# Minibinder edits against an HK97 gp10 family phage protein

The target was an HK97 gp10 family phage protein from a Candidatus Bathyarchaeota archaeon, possibly a single domain of it.

Target sequence: MAEEEAQREMSISVEIKWEGLEALQKYLADTIPEALEKAALEALDSSTREGVEYAKAVVPVDTGALRRSIRQEPTPRRERGGYEAGISAGGGGFINPRTGREVDYAAYVEYGTSRAPAQPYLTPALIHAAVELPHLFLSSLGRWIEVE

Starting binder: MSKETIEELLELLEEFSEENIKEIEKRKEKYKNSGDFDDEDDDGGYILKIIFNPLDKILMKIILKL

In silico complex, binder last:
């Protein structure tokens, strides 16, 4: 008798909560993770886009080929446990007009050689992006959550 | 979200800033020691990356605050 009433009340409670529980499950399982993902991707895109502008502003200019080659990577990759974004310089079909070959000296400008001092342009850009990333993420997350 | 919640989340997320800065500085030391750039691959280009994984670190904290 008492067990049957407790079982019936538990069953009724489950059915009455089903619509609210289903909405809560979607919110926790889908909506919040989607907002987190969108905010993470948006923040990575924004921070590396600012990084590209910074890098273009400080990179040494010779023919301009290296500066023109500075770009965001087109697709953030999901690495194990996260998202990533990057900035590239050199390669990519960008041609040094003085040699007729692809720009292949991007790292040498960044880090220097035995004969030339470093002139960093990507490192400071990405450090700034890394510093801004949490702030940009939280701002973006606030917008995605509030839209609901 | 409350101001307190935002500050707590920011503190947790700043670990990613520190980790990325450390990895970027490791690339500099790797270059100095070997003079080549591995396997970011590519076609004469040079790529520098940052990584961000907020979901595992903050999802439950956001849920508990809502």
């Amino acid at each position: 008798m008492a067990e049957e009433e407790a079982q019936r009340e538990m069953s009724i409670s489950v059915e009455i909560k089903w619509e609210g529980l289903e909405a809560l499950q979607k919110y926790l399982a889908d909506t919040i993770p989607e907002a987190l993902e969108k905010a993470a991707l948006e923040a990575l895109d924004s921070s590396t886009r600012e990084g590209v502008e910074y890098a273009k502003a400080v990179v040494p200019v010779d023919t301009g080929a290296l500066r023109r080659s500075i770009r965001q990577e087109p697709t953030p990759r999901r690495e194990r446990g996260g998202y990533e974004a990057g900035i590239s310089a050199g390669g990519g079909g960008f041609i040094n007009p003085r040699t007729g070959r692809e720009v292949d000296y991007a790292a040498y400008v960044e880090y220097g050689t035995s004969r030339a001092p470093a002139q960093p342009y990507l490192t400071p850009a990405l450090i700034h992006a890394a510093v801004e990333l949490p702030h940009l993420f939280l701002s973006s997350l606030g917008r995605w959550i509030e839209v609901e | 979200m409350s101001k307190e919640t935002i500050e707590e989340l920011l503190e947790l997320l700043e670990e990613f800033s520190e980790e990325n800065i450390k990895e970027i500085e490791k690339r500099k030391e790797k270059y100095k020691n070997s003079g080549d750039f591995d396997d970011e691959d590519d076609d004469g280009g040079y790529i520098l990356k940052i990584i961000f994984n907020p979901l595992d670190k903050i999802l439950m904290k956001i849920i508990l605050k809502l």

All structures and binding outcomes here were computed predictions, and none came from an assay.

## F37Y

Binder loop residue F37 rested on target A107. Adding F37Y was predicted to leave binding about the same, so the starting design remained the reference, the best design so far. The tyrosine lay against target Y108 instead, apparently trading one contact for a comparable one.

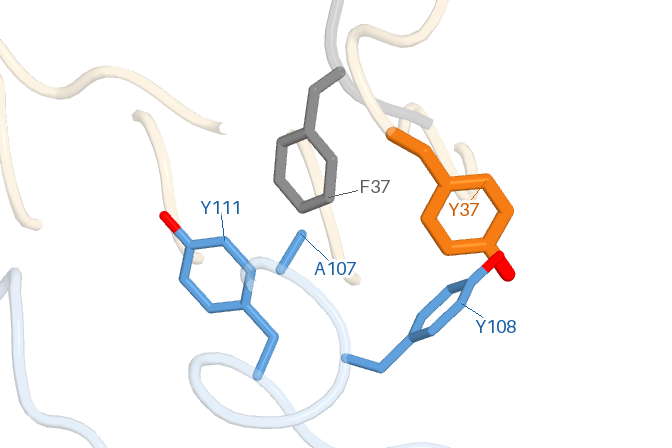
F37Y near target A107, Y108 and Y111, with the old side chain gray, the new one orange and target residues blue. Here and below, any dashes link polar atoms that lie close in one sampled model; the text follows the consensus of the predictions, so the two can differ.

## L55I

L55, in the binder's second helix, touched target L36 and Y83. Modelled in complex, the L55I mutant seemed no different as a binder and was not kept. Isoleucine retained both partners and reached target E37, suggesting that either aliphatic shape suited the site.

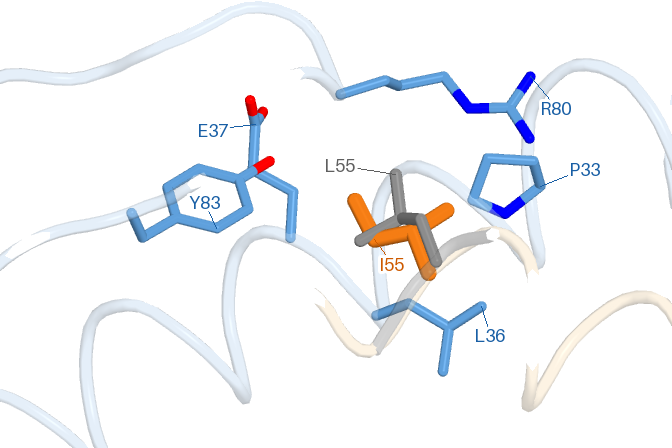
L55I beside target L36, E37 and Y83.

## L66S

The binder's last residue, L66, lay against target Y27. Following L66S, the target was expected to be bound worse than by the reference. Serine found no lasting partner, and binder I63 lost target L28. A small polar residue probably left this hydrophobic edge poorly covered.

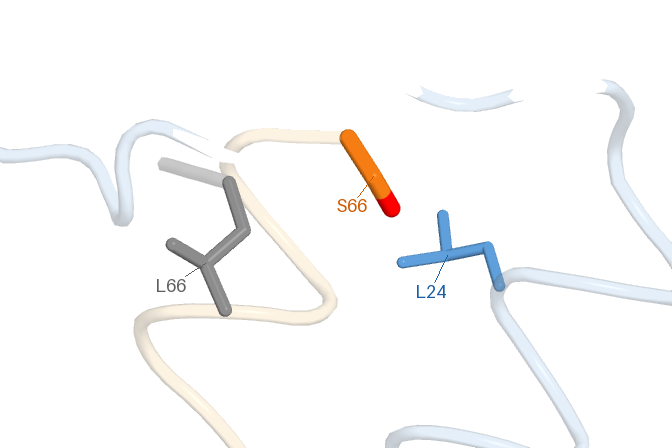
L66S near target L24, with the old binder superimposed on the new pose.

## I21V/K28D/F37L/L55Y

Binder I21 touched target I127, K28 touched Y111, F37 touched A107, and L55 touched L36 and Y83. Together, the edits pushed predicted binding downward. All four sites kept their partners, but binder D28 sat near target E110. Repulsion between these acids may have contributed, although no edit was isolated.

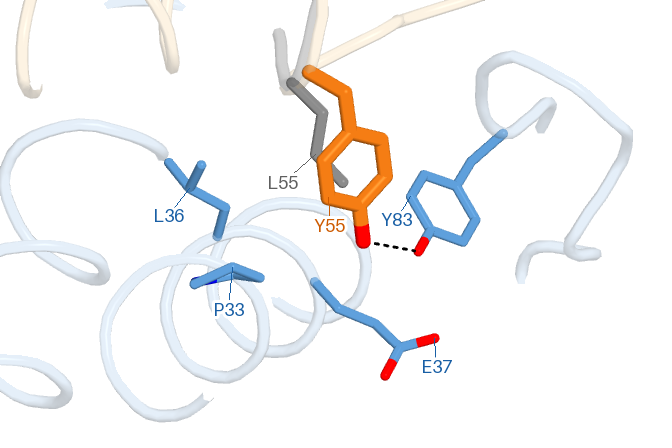
L55Y beside target L36, E37 and Y83.

## I6E/Y31R/L48Y/L66Q

Binder I6 grazed target L138, Y31 touched Y111, and L66 touched Y27. The binder's strand residue L48 paired backbones with target I87 and contacted L122 and L126. Adding these edits was predicted to make binding far weaker. No reliable pose emerged, leaving no contacts to explain the result. Crowding at position 48 and lost hydrophobic surface elsewhere were both plausible.

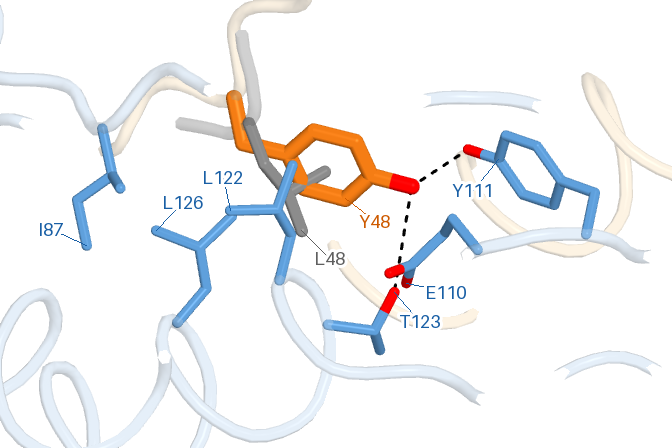
L48Y among target I87, L122 and L126.

## L10S/Y31F/L48V/N53K

Binder L10 covered target P134, H135 and L138, Y31 touched Y111, L48 contacted L122 and L126, and N53 hydrogen-bonded to the G81 backbone. The modelled mutant appeared to be a weaker binder. Binder F31 and V48 kept the old contacts, but S10 only brushed target L138 and K53 lost the hydrogen bond. Either loss could have mattered.

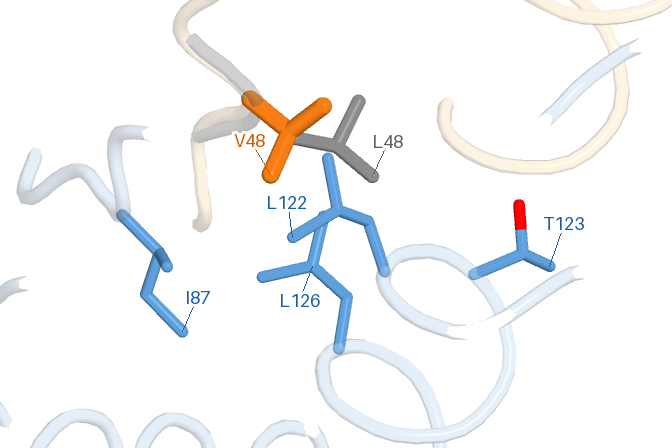
L48V among target I87, L122 and L126.

## L9N/Y46H/I51L/L59F

Binder L9 touched target L138, and Y46 paired backbones with A89 while contacting A107, Y111 and L122. Binder I51 skimmed target Y83, E84 and L133, and L59 touched I32 and L36. After these edits, the target was expected to be held less well. The pose shifted, with binder F59 moving to target P134 and F137 and binder L10 losing its contacts. The helices seemed to fit less well, though no single edit could be blamed.

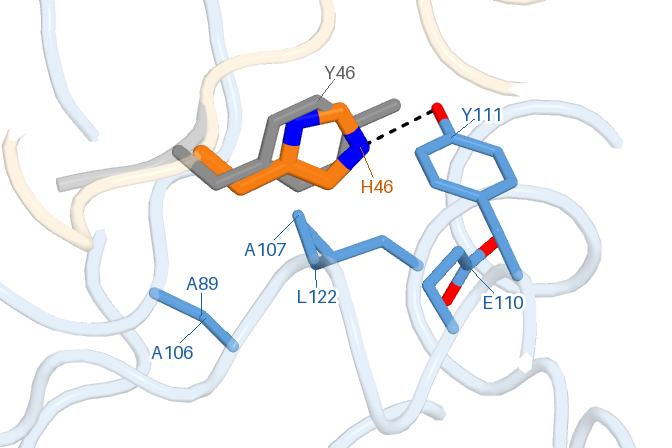
Y46H near target A89, E110, Y111 and L122.

## E25Y

E25, in the binder's first helix, only grazed target T123 and I127. E25Y lowered predicted binding. The tyrosine settled against target I127, and binder L59 gained target P33, so the contacts did not explain the decline.

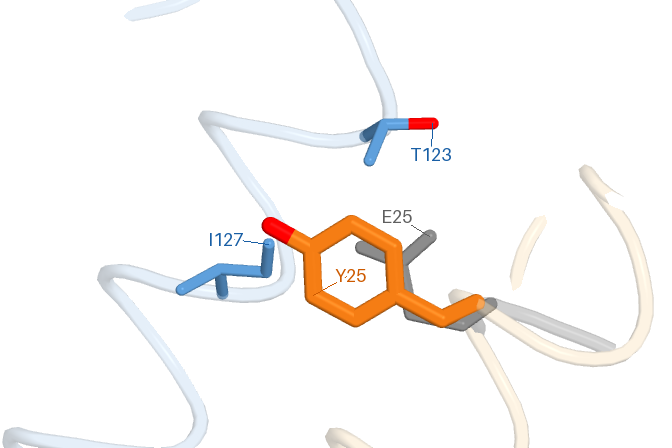
E25Y beside target T123 and I127.

## E14P/S17A/I24V/R27Q

Binder E14 skimmed target P134 and H135, S17 hydrogen-bonded to the A130 backbone, I24 contacted T123, L126 and I127, and R27 brushed Y111. Adding this set was predicted to weaken binding greatly. Binder A17 lost the hydrogen bond, V24 kept only target L126, and P14 and Q27 had no stable partners. Proline may also have distorted the first helix, since binder L9 and L10 lost contacts.

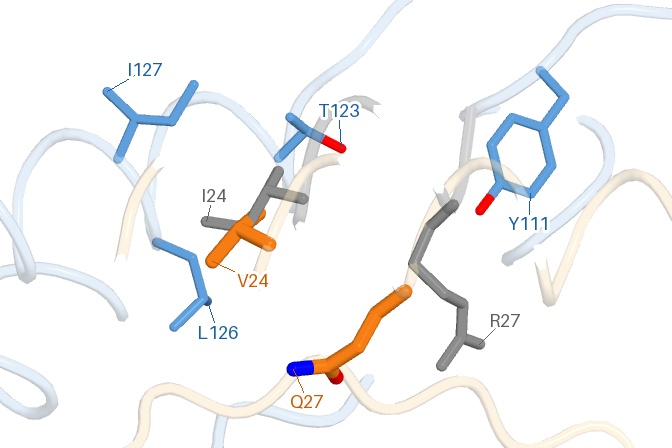
I24V/R27Q near target Y111, T123, L126 and I127.

## I24Y

Binder I24 nestled against target T123, L126 and I127. In the model, the I24Y mutant was a far weaker binder. The tyrosine touched target Y111 and T123, the pose shifted, and binder L10 lost target P134, H135 and L138. The ring was probably too large for this site, displacing the helix.

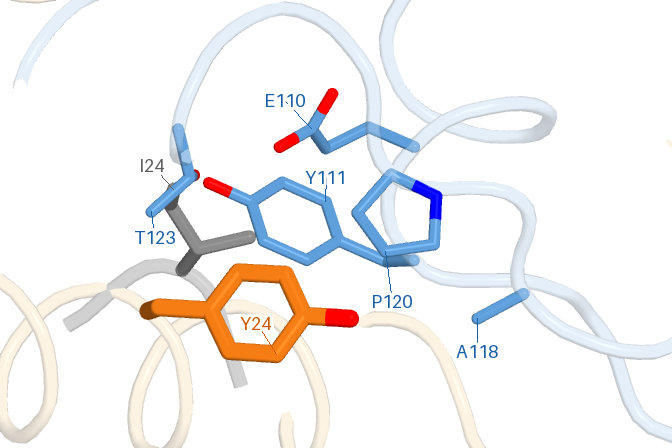
I24Y near target Y111 and T123, with the old binder superimposed on the new pose.

## Y46W/K49E/N53G/L55Q

Binder Y46 contacted target A107, Y111 and L122, K49 formed a salt bridge with E84, N53 bonded to G81, and L55 touched L36 and Y83. Following these edits, the target was expected to be bound far worse. No trustworthy pose was found. Turning the salt-bridging lysine into an acid was one possible cause among several.

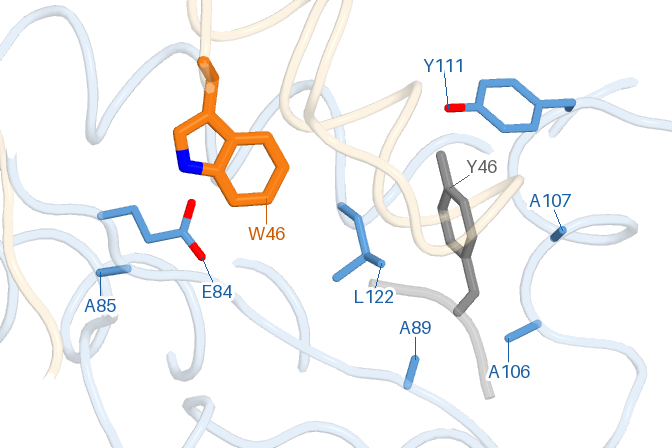
Y46W near target A107, Y111 and L122, with the mutant superimposed on the earlier pose.

## K28Y

K28, in the binder's first helix, touched only target Y111. K28Y pushed predicted binding upward, and this mutant became the reference. The tyrosine kept target Y111 and added A118, P120 and T123, while binder R27 and N33 gained hydrogen bonds to target Y111. A flat, rigid ring probably covered this patch better than a flexible lysine.

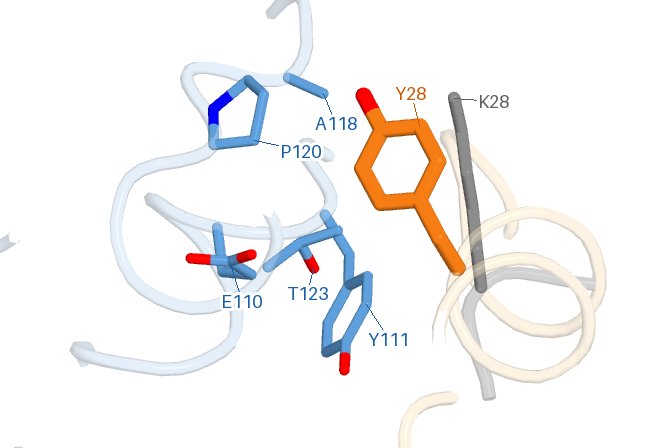
K28Y among target Y111, A118, P120 and T123.

## G44Q

Binder loop residue G44 lightly touched target G90, G91, V103 and D104. Adding G44Q was predicted to make little difference, and it was not kept. Glutamine only skimmed target R71 and G90, so the position seemed peripheral.

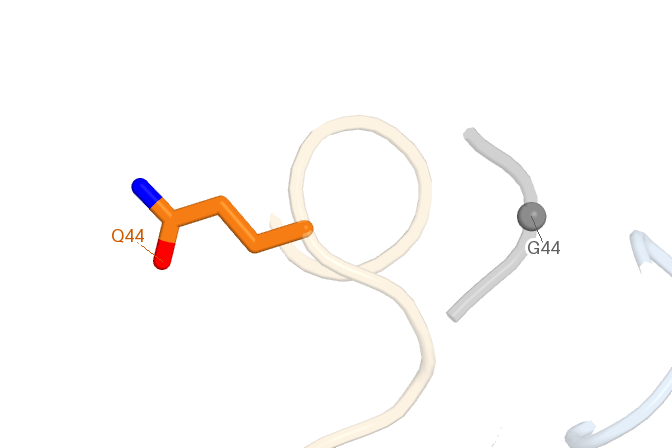
G44Q, with the old binder superimposed on the new pose and no target residue close enough to draw.

## Y28H

Binder Y28 contacted target Y111, A118, P120 and T123. The modelled Y28H mutant seemed about as good a binder, and the reference kept its tyrosine. Histidine retained only target Y111 and P120, suggesting that a ring reaching those two was enough.

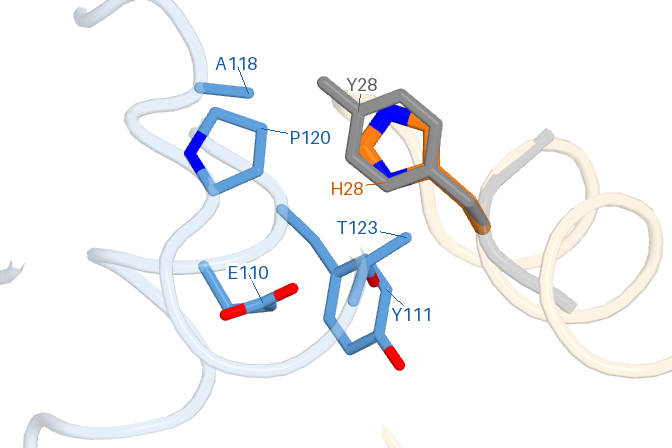
Y28H beside target Y111 and P120.

## L9I/I47E/I51K/P54I

Binder L9 touched target L138, I47 touched E73 and G86, I51 grazed Y83 and E84, and P54 contacted A40, Y83 and F137. Following these edits, the target was expected to be bound better, and the mutant became the reference. Binder I9, K51 and I54 made only slight contact, and E47 sat near the like-charged target E73. Elsewhere, binder S17, I21 and L55 gained target P134, A130 and A40, respectively. A subtle resettling may have helped, but the contacts gave no clear explanation and no edit could be credited alone.

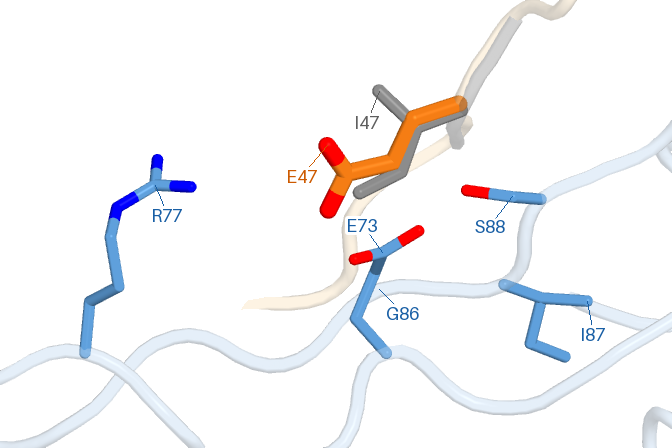
I47E near target E73, R77 and G86.

## L13Y/K49H/F52W/L66F

Binder L13 covered target P134, F137 and L138, K49 paired with E84, and L66 touched L28. Binder F52 paired backbones with target Y83 and sat among A40, L44, L133 and F137. These edits drove predicted binding sharply downward. Binder W52 kept its partners and F66 gained some, but Y13 lost target L138 and H49 exchanged the salt bridge for hydrogen bonds. Those changes, or strain from three larger side chains, may have been responsible.

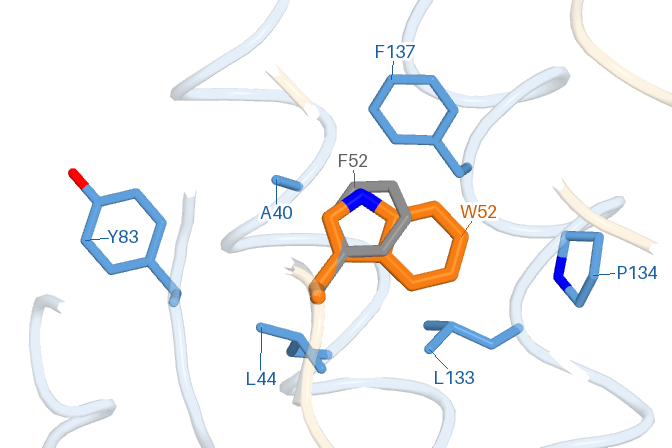
F52W among target A40, L44, L133 and F137.

## L10F/F52L/I58E/L66K

Binder L10 touched target L138, F52 filled the pocket by L44 and F137, I58 contacted L36 and F137, and L66 touched L28. Adding these edits was predicted to make binding much weaker. The pose shifted, and binder L52 paired with target A85 instead of Y83, indicating a slipped strand. Binder F10 added target P134, but E58 and K66 found no lasting partners. A smaller anchor and charges facing hydrophobic surface were plausible causes.

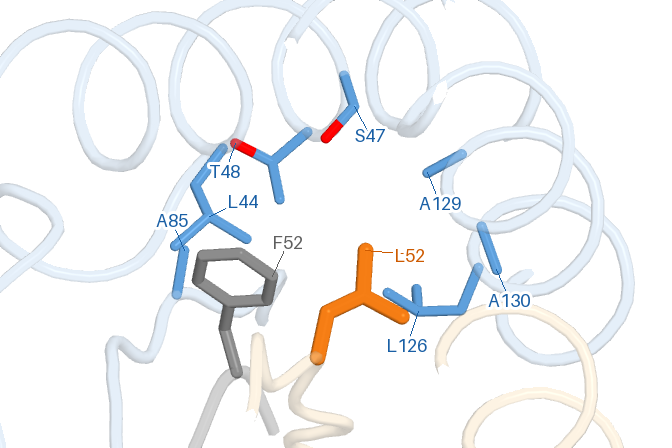
F52L near target A85, L126, A129 and A130, with the old binder superimposed on the new pose.

## The final design

The best design carried L9I/K28Y/I47E/I51K/P54I. It was predicted to bind far better than the starting design, with a confidently modelled interface.

Final binder: MSKETIEEILELLEEFSEENIKEIEKRYEKYKNSGDFDDEDDDGGYELKIKFNILDKILMKIILKL

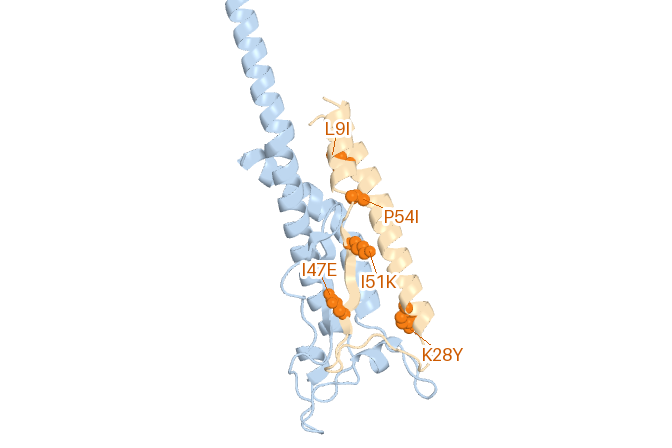
The final complex, with the target pale blue, the binder pale orange and side chains changed from the start as orange spheres.

## What the predictions favored

The predictions favored a binder strand whose positions 46, 48, 50 and 52 paired with the backbones of target A89, I87, A85 and Y83. The best design had tyrosine at 46, aliphatic residues at 48 and 50, phenylalanine at 52, and lysine at 49 opposite target E84. Substitutions at these sites were tested only in combination, so their individual requirements remained uncertain.

In the binder's first helix, the clearest preferences were a ring at 28, tyrosine or histidine, against target Y111 and P120, and isoleucine over tyrosine at 24. Leucines at 10 and 13 covered the patch around target L138, and serine at 17 bonded to target A130. Toward the binder's C-terminus, the models favored aliphatic residues at 55, 58, 59 and 66 along the hydrophobic face containing target L28, I32 and L36.

Changes to avoid, according to the predictions, were tyrosine at binder 24 or 25 and serine at 66. With less certainty, the models also disfavored proline within the first helix, an acid at 28 or 49, and charges facing the target's hydrophobic surface.